The target is acylphosphatase: MQLELKRDGKKMVQVKVRIYGSVQGVFFRHSARKEAERLGLTGWVRNSDDGSVEAIAEGSKDKLEEFVAWCKKGPTAAEVEKVQVEWNEADENLERFEIV

The starting binder is a nanobody, numbered sequentially along its chain: DVQLQESGGGLVQAGGSLRLSCAASGSIRDLVIVGWWRQAPGKEREFVARILGYRYTKLADSVKGRFTISIDSAENTLALQMNRLKPEDTAVYYCFAQDLNSYWGQGTQVTVSS

Backbone model:
Amino acid sequence: MQLELKRDGKKMVQVKVRIYGSVQGVFFRHSARKEAERLGLTGWVRNSDDGSVEAIAEGSKDKLEEFVAWCKKGPTAAEVEKVQVEWNEADENLERFEIV
Amino acid sequence: DVQLQESGGGLVQAGGSLRLSCAASGSIRDLVIVGWWRQAPGKEREFVARILGYRYTKLADSVKGRFTISIDSAENTLALQMNRLKPEDTAVYYCFAQDLNSYWGQGTQVTVSS
């Protein structure tokens, strides 16, 4: 289907991440939104009850790979221990990247 | 794991109203996105309405002013109030929700007769 092409000529994909470690209460969500906005990504980020940070991001694959690499480090105050990553087709439900 | 079940579909005359409900097996408050999509025969599934973060509502242009989306926290249901229905609103309506996973209901038929 010719509709797989998006405005920049790049396919839109989705990444789901769950970020474990000392990652809540260290401005992780705010920093993630700044990084996603810099990369032109849409999606959302929230704290989970198990102490992890979880996010969905959508955009071009190369920008999402940068986002995942950033998530493996996080902001200065964070101590990231593990990042679980899953790739999917984009849902395209959102126009921005939101803290939830 | 969240199960979604739609109800409230049926046959209605053009100009009429119908209210759809979507019951969730887990707390709707824990979902990031809840919403409605629809699919008419022979067409692609299309966005109707959603609520993000329990707060930010968006409706498709084709239904603005006629449809309202809401959450009933006491009943743990998502609702779609559809007013001034037109034959082109005829479709199967699907409840959709997302946390880290995406969940779809099985759909409820809405048929608007001229």

Every structure and every change in binding here is a computer prediction, not a laboratory measurement.

The binder's Q98, in CDR3, hydrogen-bonds to the target's W44 and D91 and rests against its I56. True or false: Q98K weakens predicted binding? False, it strengthens it, and this variant becomes the baseline. The lysine gives up those hydrogen bonds but keeps the I56 contact and forms salt bridges with the target's D91 and E92. A long, positive side chain probably suits this acidic loop, though several other contacts also shift.

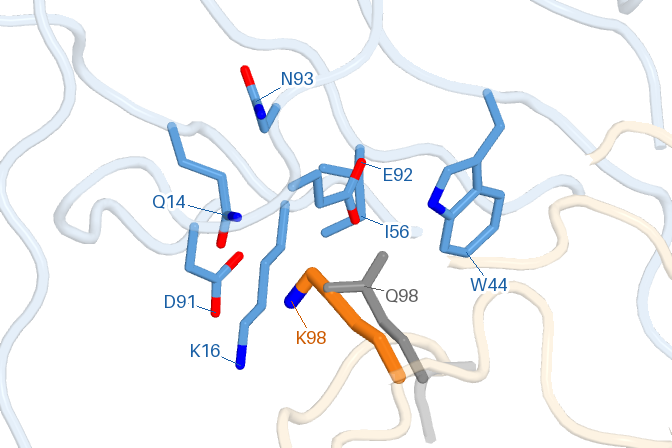
Q98K near the target's W44, I56, D91 and E92, with the old side chain gray, the new one orange and target residues blue. These views use one predicted model apiece and draw its polar contacts as dashes; the description keeps to bonds found in a majority of the models.

Also in CDR3, S102 hydrogen-bonds to the target's D91. Is the S102N variant a predicted improvement over the baseline? No, it is a step backward. Asparagine keeps the bond, but the binder's K98 fits less closely against D91, and its N101 loses a hydrogen bond to the target's K16. The larger side chain may nudge its neighbors out of place.

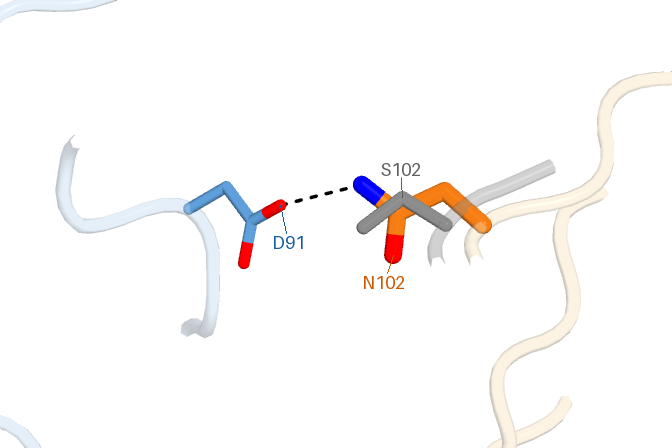
S102N beside the target's D91.

At the base of CDR3, F96 only grazes the target's D91. Is computed binding up, down or flat after F96K? Down. The lysine hydrogen-bonds to D91's backbone, but the binder loses hydrophobic contacts with the target's L3 and L94. The aromatic ring may support the binding face in a way lysine cannot.

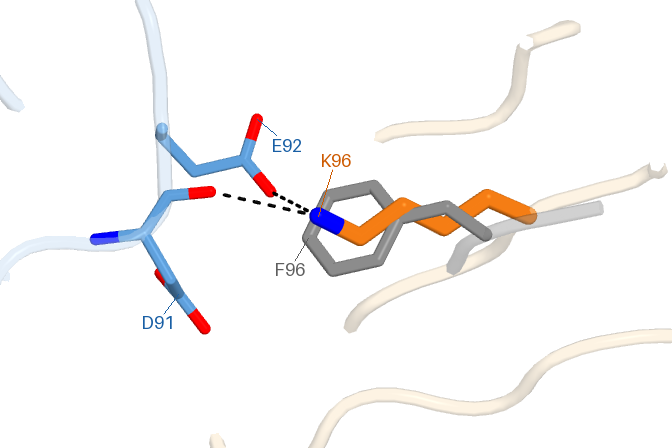
F96K near the target's D91 and E92.

The binder's K98 pairs with the target's D91 and E92. Does K98D make the modelled binder stickier? No, far less sticky, and no reliable binding pose emerges. Aspartate is short and negative, so it probably both loses the salt bridges and repels the acidic loop.

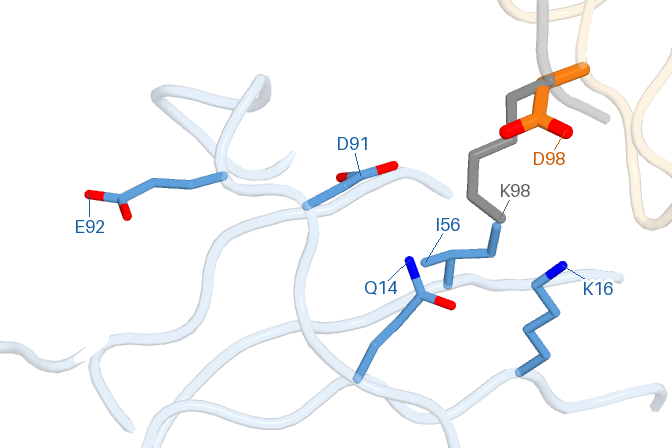
K98D near the target's K16, I56, D91 and E92.

In CDR2, L52 nestles against the target's L94, E98 and V100. True or false: L52V weakens predicted binding? True, and by a lot. Valine only brushes L94 and V100, and the binder's framework loses contact with the target's M1 and L3. Though still hydrophobic, valine is one carbon shorter and seems unable to fill this patch.

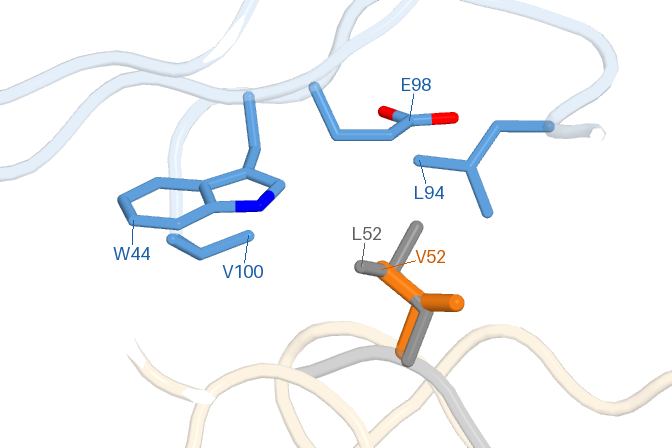
L52V with the target's L94, E98 and V100.

Is L52P, replacing that same leucine against the target's L94, E98 and V100, a predicted improvement? No, it is a large step backward, with no dependable placement on the target. Proline lacks leucine's reach and may also distort the binder's backbone.

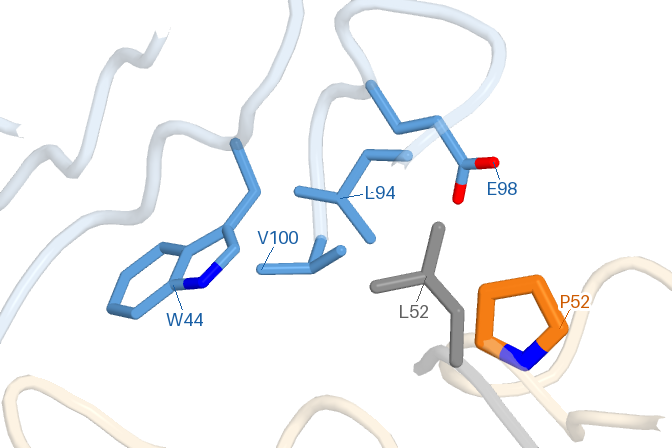
L52P with the target's L94, E98 and V100.

In CDR1, I33 lies against the target's E92 and L94. Is computed binding up, down or flat after I33R? Sharply down, and the complex has no settled arrangement. A positive charge near E92 might look attractive, but the site probably needs a compact hydrophobic side chain against L94.

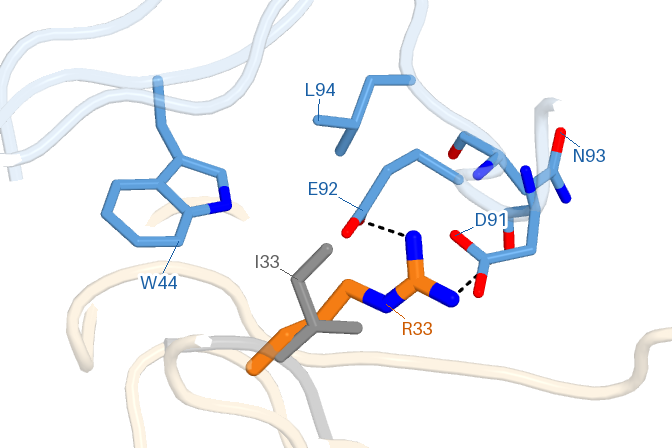
I33R near the target's W44, E92 and L94.

The binder's R50, in CDR2, leans on the target's L94. Does R50E make the modelled binder stickier? No, less sticky. Glutamate makes only glancing contact with the target's N93 and L94, although the binder's K58 gains a hydrogen bond to N93's backbone. The shorter side chain likely covers L94 poorly, and it brings negative charge to an already acidic loop.

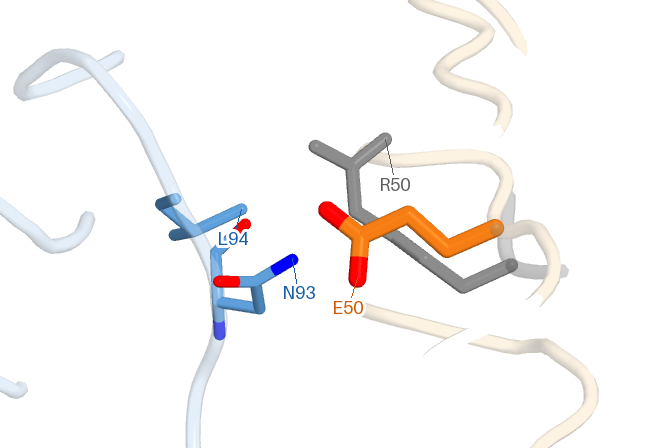
R50E beside the target's N93 and L94.

G53, in CDR2, just skims the target's V100. True or false: G53Q weakens predicted binding? True, severely, leaving no credible pose. There may be no room for glutamine here, or the loop may need a backbone shape that glycine adopts most easily.

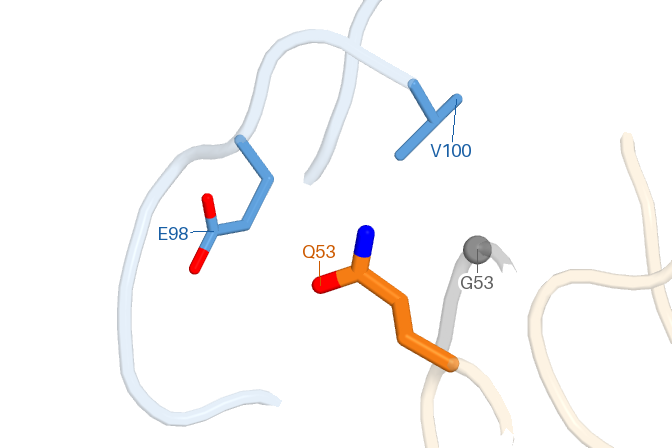
G53Q near the target's E98 and V100.

Further along CDR2, Y56 sits against the target's E98. Is the Y56I variant a predicted improvement? Yes, and it joins Q98K in the baseline. Isoleucine keeps the E98 contact, while the binder's K98 comes away from the target's I56. The aromatic ring appears dispensable, but the contacts do not explain the gain.

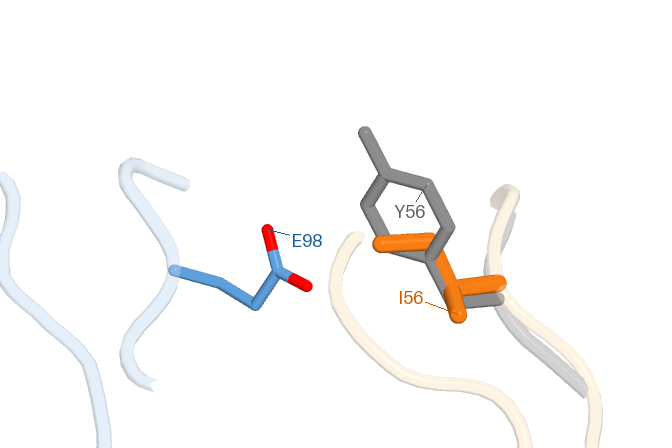
Y56I beside the target's E98.

In this baseline, K98 still forms salt bridges with the target's D91 and E92. Is computed binding up, down or flat after K98N? Far down, with no trustworthy docking. Asparagine is neutral, so repulsion cannot be the whole story at this position. Since the original, longer glutamine does hold a pose, reach probably matters along with charge.

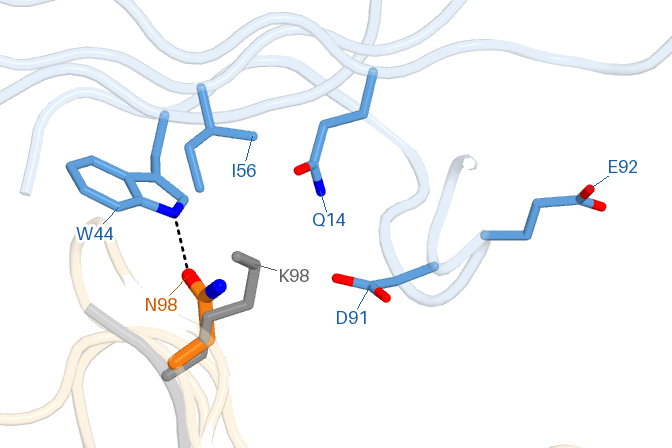
K98N near the target's W44, I56, D91 and E92.

The binder's L52 still covers the target's L94, E98 and V100. Does L52G make the modelled binder stickier? No, much less sticky, and it finds no convincing position. Removing the side chain presumably leaves the hydrophobic patch bare, a more extreme version of what valine does.

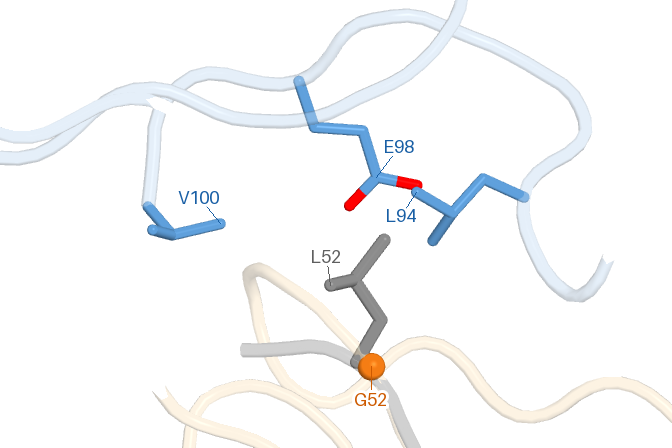
L52G with the target's L94, E98 and V100.

In CDR3, D99 lightly touches the target's W44, R46 and I56. True or false: D99N weakens predicted binding? True. Asparagine keeps the same faint contacts, but the binder's N101 loses its hydrogen bond to the target's K16. Aspartate's charge may help hold the loop in shape or offer some attraction to R46.

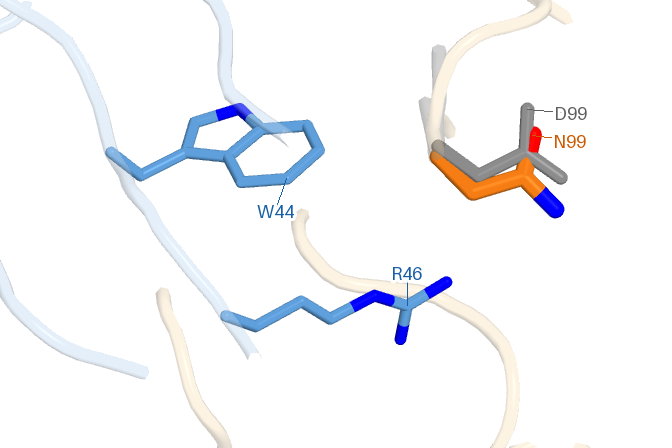
D99N near the target's W44 and R46.

One of L52's partners on the target, E98, is acidic, while L94 and V100 are hydrophobic. Is the L52R variant a predicted improvement? No, it is a major setback, and its pose cannot be pinned down. Arginine has length to spare, so this site seems to need leucine's shape and nonpolar character as well as its reach.

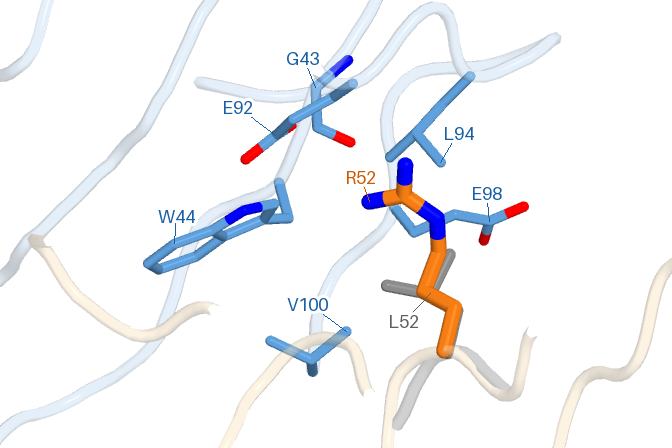
L52R laid onto the baseline's pose, near the target's W44, L94, E98 and V100.

In CDR1, D30 hydrogen-bonds through its backbone to the target's R46. Is computed binding up, down or flat after D30W? Steeply down. The backbone bond survives, and the binder's R55 gains one to the backbone of the target's I99, while the binder's K98 loosens against D91. These small shifts hardly explain so large a drop, though losing a negative charge near R46 or adding bulk may contribute.

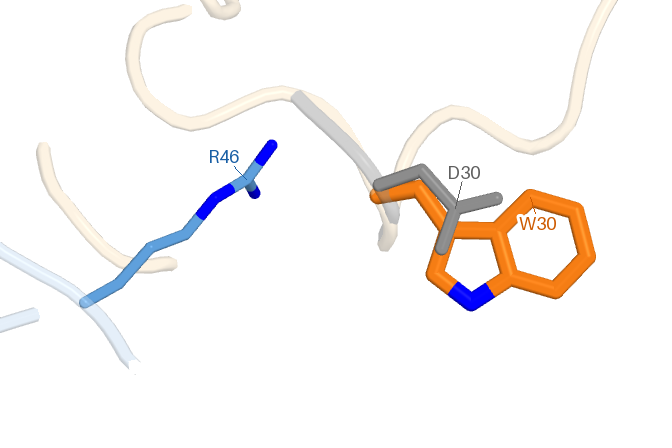
D30W beside the target's R46.

The binder's I33 remains against the target's E92 and L94. Does I33T make the modelled binder stickier? No, far less sticky. Threonine keeps no lasting contact with the target, and the hydrogen bond from the binder's N101 to the target's K16 disappears. Threonine is branched like isoleucine, but probably too small and polar to cover L94.

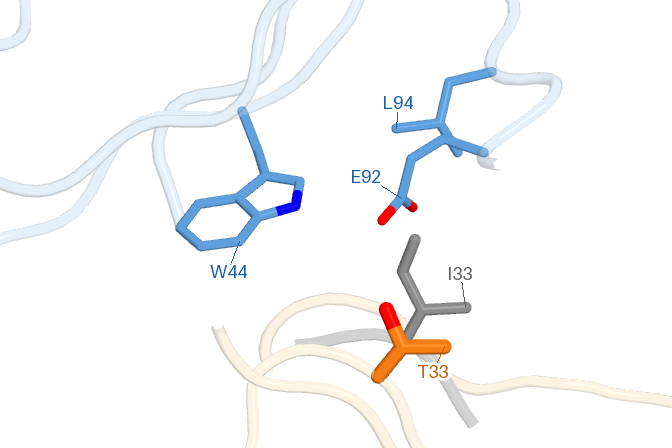
I33T near the target's W44, E92 and L94.

The best design is Q98K+Y56I, predicted to bind far better than the starting nanobody, with moderate confidence in its modelled interface: DVQLQESGGGLVQAGGSLRLSCAASGSIRDLVIVGWWRQAPGKEREFVARILGYRITKLADSVKGRFTISIDSAENTLALQMNRLKPEDTAVYYCFAKDLNSYWGQGTQVTVSS

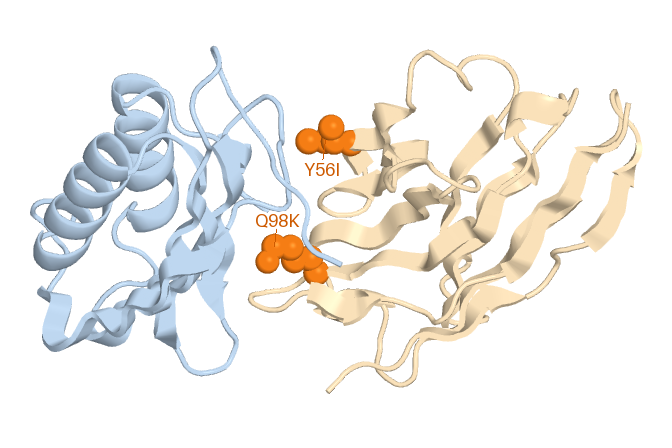
The whole final complex, with the target pale blue, the binder pale orange and the mutated side chains as orange spheres.

So what does this target want from a binder? The predictions favor a long, positive side chain at binder position 98, facing the target's D91 and E92, with K58 adding a salt bridge to the target's E95. They favor well-fitted hydrophobic side chains over the target's L94 and V100, above all the binder's L52 and I33, with R50 alongside. At binder position 56, against the target's E98, isoleucine is preferred to tyrosine. The binder's V32, against the target's W44, R46 and V100, and L100, against its W44, E54 and I56, also carry the modelled interface, though neither is varied here.

The predictions argue against short side chains at binder position 98, smaller or charged replacements at 33 and 52, an acid at 50, and bulk at 30 or 53. They also favor keeping the binder's F96, D99 and S102, where even light contact or a modest mutation is no guarantee that a change will be tolerated.